The target is a bacterial DUF7716 domain-containing protein.

Target sequence: MNNFVVNAFYKIDDLIALVRDKRDRDAIYMVYVEKDTGDLRSGMDVYVGDVPDFDDEDNEVLPESVVELGLEQGYMREHLQDVVDLAYKQKPTASIDEVIKCLNHYSKYDDFLDLN

Starting binder sequence: MEESLRELLEEHLSPEELEEFERFYEREMRRPGRNERFVLRLFGNEIAPGSPAVRRVQYGFAR

Structure prediction before any mutation:
């Protein structure tokens, strides 16, 4: 778990640990998920890819690998970092499942979940 | 407001959009648990849905 690389799949559990340990801070990325995934769950695969680009008509263009894999946007890097950091600030002993709950809450309600 | 965020907003938003963002920002940053990245997300979702200008700011604003 020493290198954080972009354009790779991660178990969400492992990604959370890397973000907690600040191993991702030198990379620019976005997290992608399978379409119609709904809530994140422990053990689930997510794809860490490049941020989208824009075409001449200001349409957002997903990376080619993301399109070929049939994935959709899940989390911006910065939002993942904020949720993970706040979860562990609230509860240093938070389980992976509790952090995942915070991520799902943030996606649904644009707000942070209070673990206390 | 961080200078890097202001620069991106000024680069991509019209003066009218920037004024709207600044009013929204001032209101939302008063709430506990808010940071600039979160407020920018809310603005893009609630005030300016689908705005390419806001999306460019979001993708460019890295810490």

All structures and binding outcomes described here were computed, and none was tested by experiment.

The first design carried R37T, in the binder's third helix. The starting binder could not be placed reliably on the target, so R37 had no contacts to assign. The edit was predicted to be neutral. Placement remained uncertain with threonine, and the starting sequence stayed as the baseline, the design on which the next edit was made.

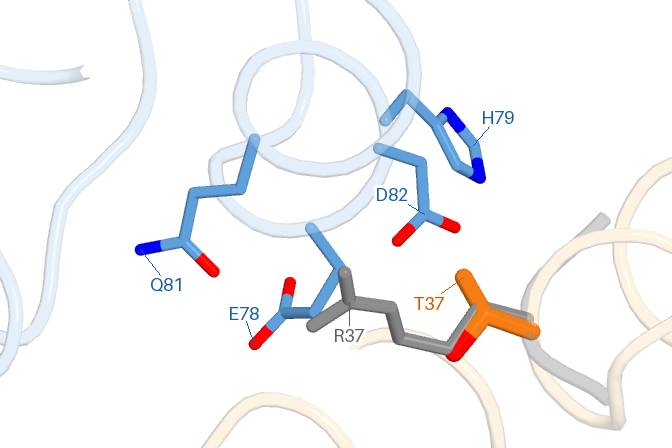
R37T near target E78, H79, Q81 and D82, with the old side chain gray, the new one orange and target residues blue. These views use one predicted model apiece and draw its polar contacts as dashes; the text goes by what most predictions agree on, which may be fewer bonds.

R63Q changed the binder's C-terminal arginine, which likewise had no defined partners. This design ranked about level with the baseline. It also lacked a trustworthy binding mode, and the edit was dropped.

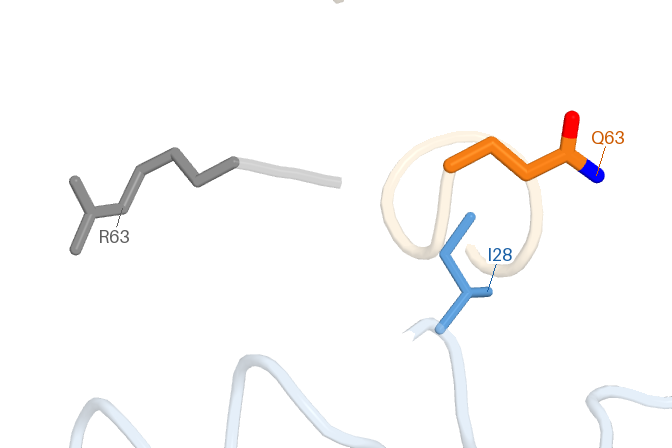
R63Q near target I28, with the old binder laid onto the new pose.

G33R replaced a binder loop glycine whose contacts were also unknown. The design outperformed the baseline in silico and took its place. The binder now had a defined position, with R33 lying against target L86 and F112 and forming a salt bridge to target D114. Arginine combines a long nonpolar stem with a charged tip, which probably provided an anchor that glycine could not.

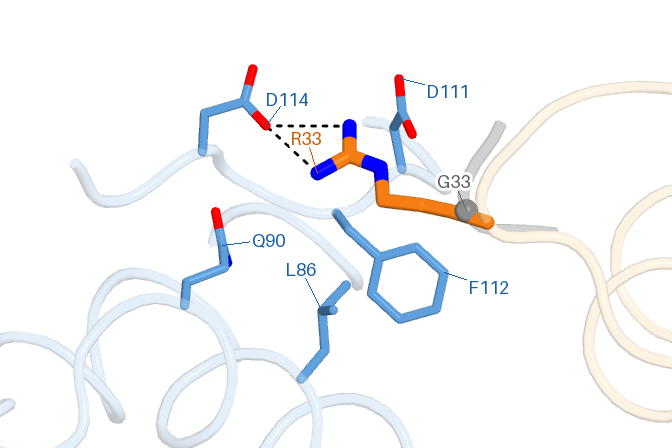
G33R among target L86, Q90, D111, F112 and D114.

In the binder's fourth helix, P52N replaced a proline that rested against target D58. The edit was predicted to be beneficial and was carried forward. N52 contacted target F54 and hydrogen-bonded to the backbone of target D58, while binder R55 lost its contact with F54. The gain may reflect asparagine's ability to donate a hydrogen bond, which proline lacks.

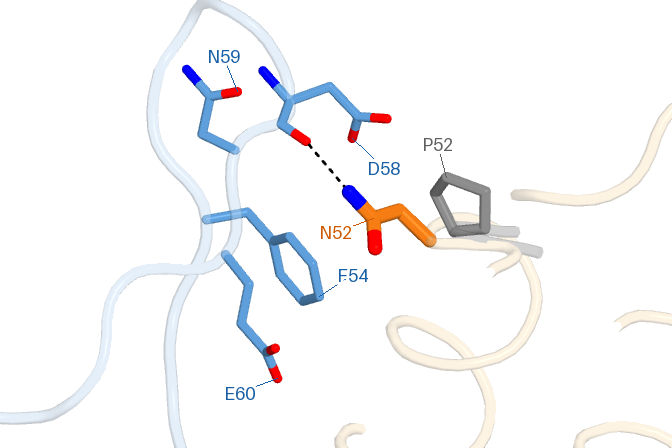
P52N beside target F54, D58, N59 and E60.

F38V removed an aromatic ring in the binder's third helix that lay against target Y106, D110 and F112. Predicted affinity was much lower. The binder no longer had a reliable position, perhaps because valine was too short to reach this patch.

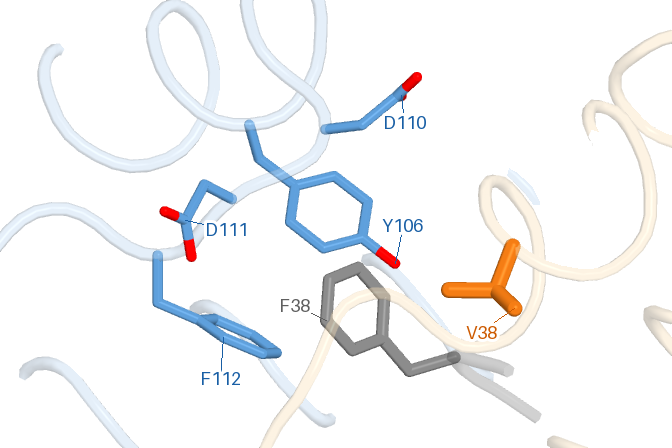
F38V laid onto the earlier design's pose, near target Y106, D110 and F112.

F38W exchanged the same phenylalanine, with its contacts to target Y106, D110 and F112, for a larger aromatic residue. The design ranked far worse than the baseline. No dependable complex emerged, so it is only an inference that the rigid indole was too bulky for the site.

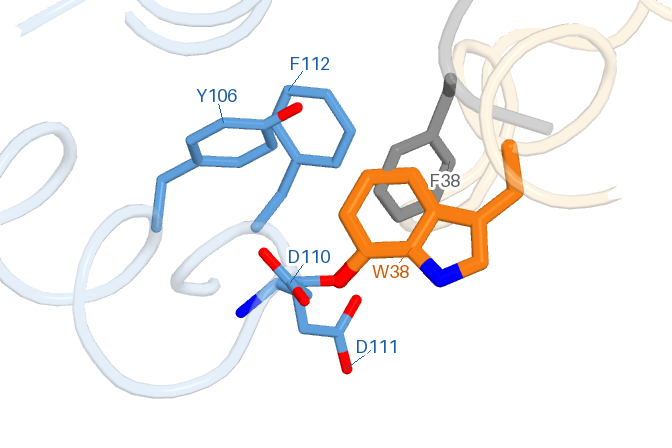
F38W with target Y106, D110, D111 and F112.

F38Q put a flexible, polar side chain in place of that ring and its packing. This design was predicted to bind more tightly and became the baseline. Q38 hydrogen-bonded to target D111 and to the backbone of target D110. Binder R34 also gained a salt bridge to D111, although binder R41 lost a hydrogen bond to target H79. An amide with enough reach apparently suited this acidic loop better than a ring did.

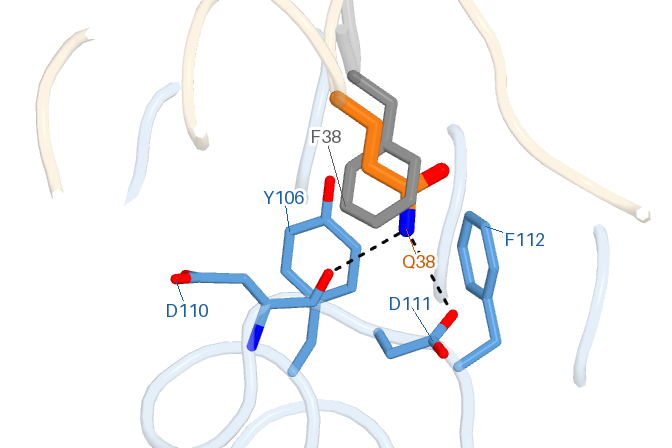
F38Q beside target Y106, D110, D111 and F112.

R37Y altered a binder arginine that now lay against target E78 and D82 and formed a salt bridge with the latter. The edit was predicted to be strongly deleterious. Tyrosine contacted target M76, E78 and H79, and binder Q38 picked up target F112, but the salt bridge was gone. New packing seemed a poor substitute for charge pairing on this acidic helix.

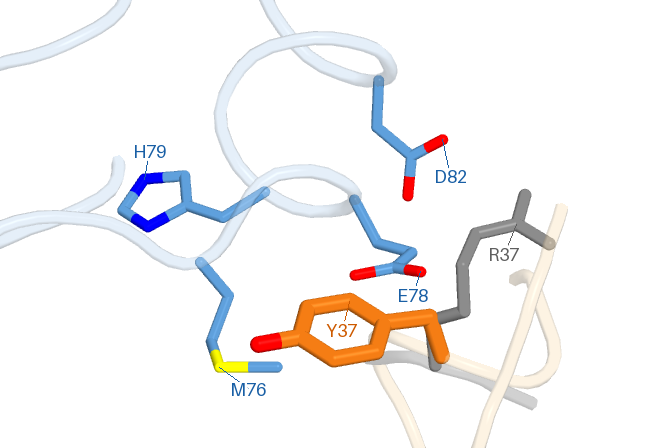
R37Y among target M76, E78, H79 and D82.

R37G removed altogether the side chain that met target E78 and D82. The design underperformed by a wide margin in silico and could not be positioned with confidence. Lost charge pairing was again a plausible cause, and glycine may also have loosened the helix.

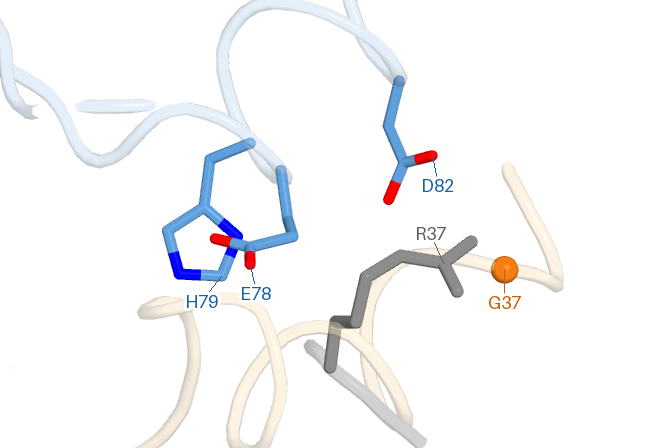
R37G superimposed on the earlier design's pose, near target E78, H79 and D82.

One turn along the binder's helix, R41H replaced an arginine that touched target H79 and Y106 and formed a salt bridge to target D110. Binding was predicted to be much weaker. Histidine contacted the same residues, but offered D110 a hydrogen bond instead of a salt bridge. Being shorter and mostly uncharged at neutral pH, it probably complemented the aspartate less well.

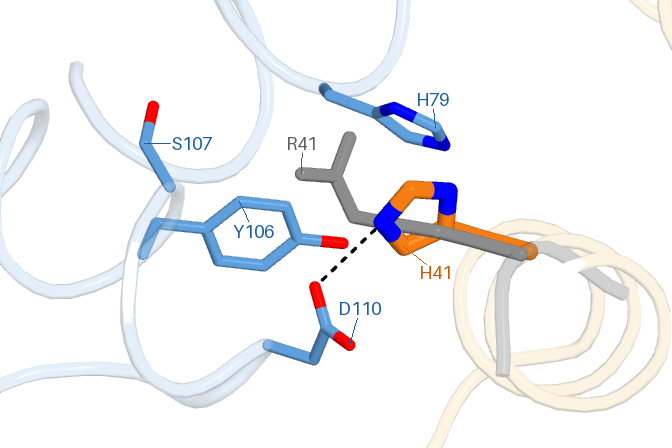
R41H with target H79, Y106, S107 and D110.

R56W changed an arginine in the binder's fourth helix that leaned on target F54 and paired with target D58. It ranked far below the baseline. The binding mode became uncertain, which suggested that an aromatic surface could not stand in for the salt bridge.

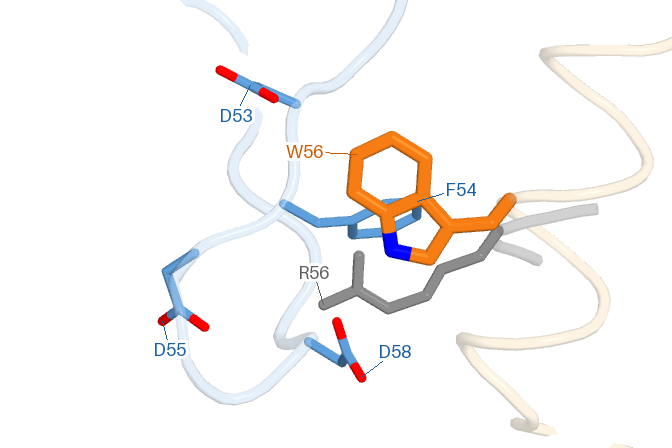
R56W near target D53, F54, D55 and D58.

At the neighboring binder position, R55V replaced an arginine that formed a salt bridge with target E60. Predicted affinity fell sharply. No reliable contacts could be assigned to valine, and the loss of a positive partner for E60 was the likely cause.

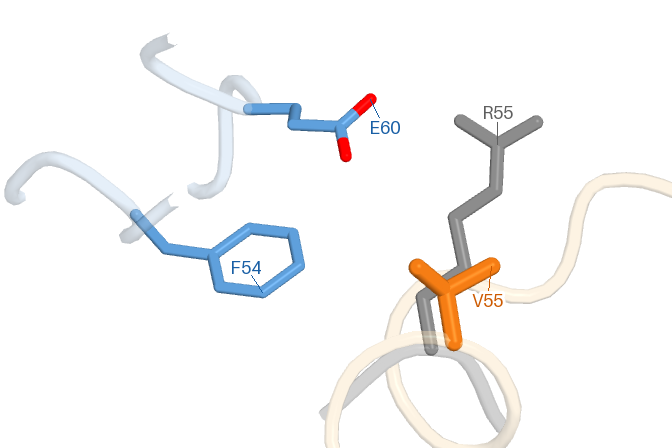
R55V overlaid on the earlier design's pose, beside target F54 and E60.

Q58R added a positive charge to the binder's fourth helix, where glutamine rested against target M76. The design was predicted to bind more weakly. R58 kept that contact and gained a salt bridge to target E78, while binder R37 and Q38 newly reached target Q81 and Y106, respectively. However, binder Q38 lost its hydrogen bond to target D111, binder R41 its packing with target H79, and binder R55 its salt bridge to target E60. The local gain seems to have been outweighed by losses across the interface.

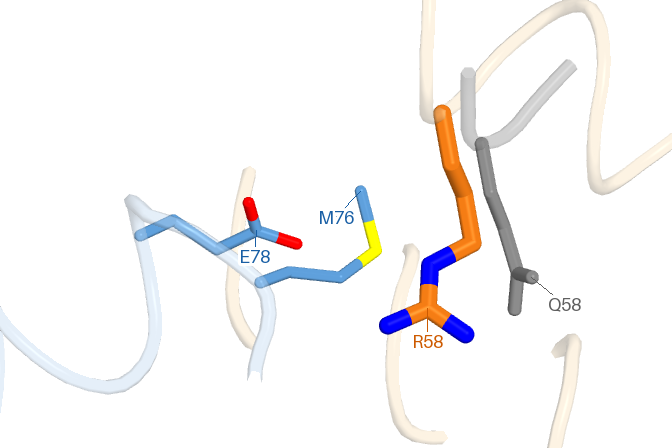
Q58R next to target M76 and E78.

R56L placed an aliphatic side chain where arginine engaged target F54 and D58. The edit was predicted to be highly deleterious, and it left the binder without a credible placement. Like tryptophan, leucine offers nonpolar surface but no charge, pointing again to the importance of pairing with D58.

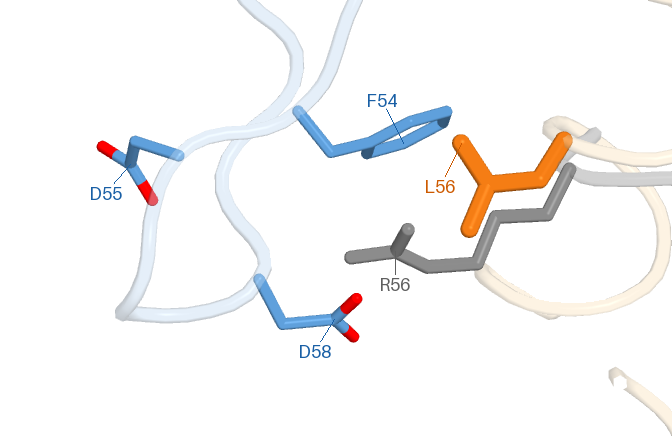
R56L laid onto the earlier design's pose, near target F54, D55 and D58.

R55E reversed the charge of the binder residue paired with target E60. The design ranked much worse. Its complex was too uncertain to interpret, but a glutamate here would be expected to turn attraction into repulsion.

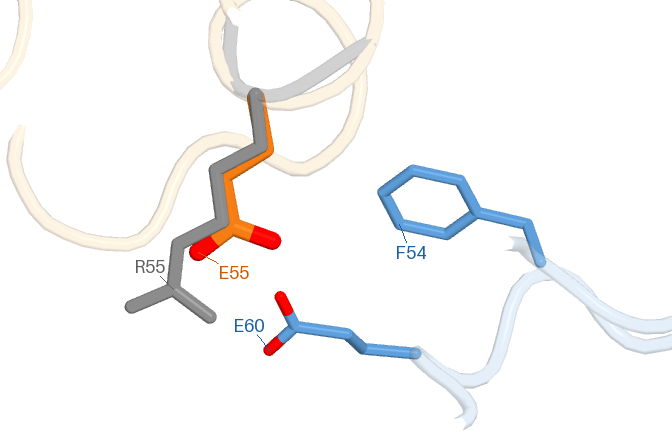
R55E superimposed on the earlier design's pose, with target F54 and E60.

With R55S, a small polar residue replaced that same partner of target E60. This design greatly underperformed in silico, again with no settled binding mode. Nonpolar, acidic and small polar replacements had all fared similarly, suggesting that the position needed arginine's charge and reach.

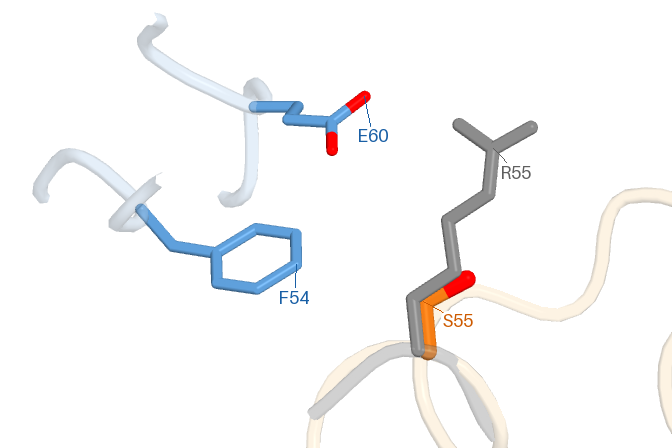
R55S overlaid on the earlier design's pose, near target F54 and E60.

Q38S shortened the binder side chain that hydrogen-bonded to target D111 and the backbone of target D110. Predicted affinity was far lower. Serine only grazed target Y106 and made neither bond, although binder R33 gained contact with target F112. Polarity alone was apparently insufficient: like valine, serine probably fell short of a loop that glutamine and phenylalanine could reach.

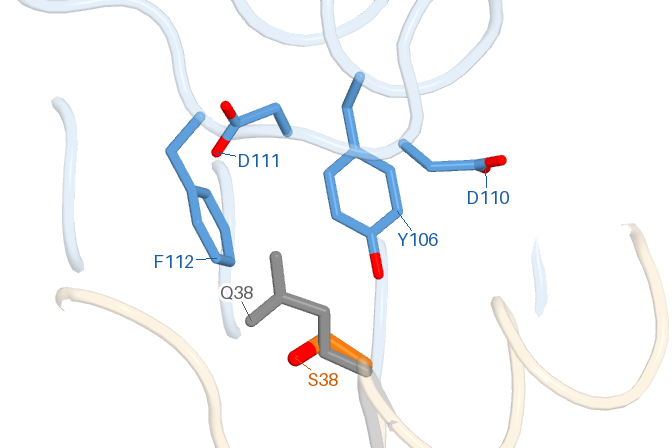
Q38S among target Y106, D110, D111 and F112.

In the loop before the binder's third helix, N35V replaced an asparagine that hydrogen-bonded to target D82. The design was predicted to bind much more weakly. Its position on the target became unclear, possibly because valine's side chain cannot form that bond and favors different backbone shapes.

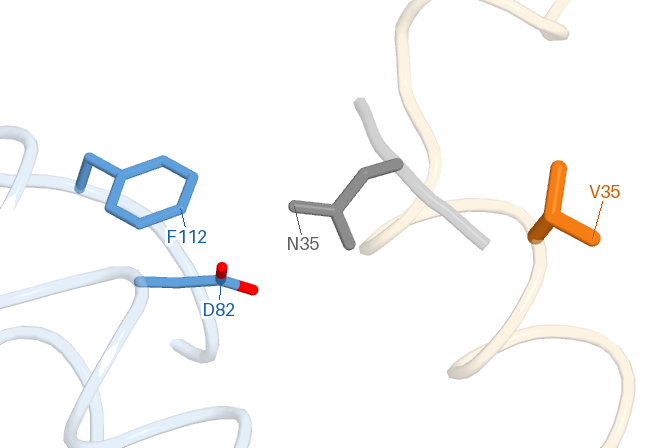
N35V laid onto the earlier design's pose, beside target D82 and F112.

Near the binder's C-terminus, A62V enlarged an alanine whose backbone hydrogen-bonded to target R77. The design ranked better, and the edit was kept. In place of that bond, V62 nestled against target I28 and E78. Binder R63 gained salt bridges to target D82 and D85, and binder R41 recovered its hydrogen bond to target H79. The larger nonpolar group may have seated the tail so that the adjacent arginine could reach its partners.

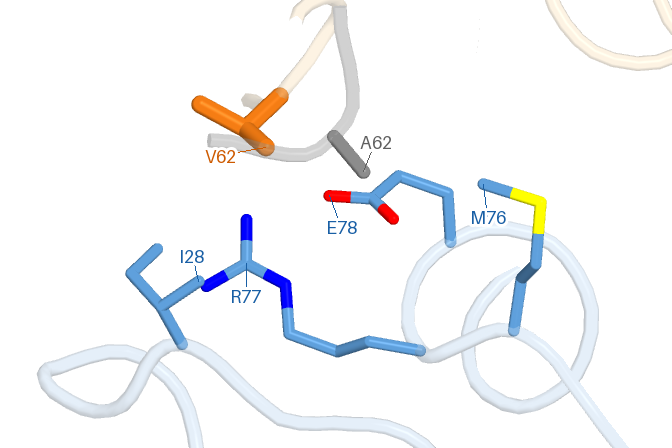
A62V with target I28, M76, R77 and E78.

The best design overall combined G33R, F38Q, P52N and A62V. It ranked far better than the starting binder and had a confidently predicted interface.

Final binder sequence: MEESLRELLEEHLSPEELEEFERFYEREMRRPRRNERQVLRLFGNEIAPGSNAVRRVQYGFVR

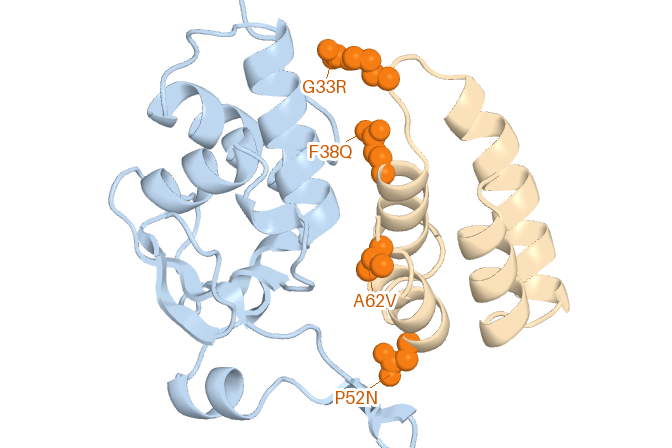
The whole final complex, with the target pale blue, the binder pale orange and side chains that differ from the start as orange spheres.

Against this target, the predictions favored long, positive side chains aimed at particular acidic residues. Binder arginines 33, 34, 37, 41, 55 and 56 paired with target D114, D111, D82, D110, E60 and D58, respectively, and binder R63 met target D82 and D85. Amides suited the hydrogen-bonding positions: binder N35 at target D82, binder Q38 at the target's D110–D111 loop, and binder N52 at the backbone of target D58. A modest nonpolar group, valine, was favored at binder position 62 beside target I28. Binder Y59 lay against a patch including target M30, V51, P52 and F54 and hydrogen-bonded to target E60 and Q73, although no edit tested its contribution.

The predictions disfavored replacing the engaged arginines at binder positions 37, 41, 55 and 56, putting short or very bulky residues at 38, and exchanging the amide at 35 for valine. Nor did they reward positive charge everywhere: at binder position 58, glutamine was preferred to an arginine whose new salt bridge came with the loss of established contacts.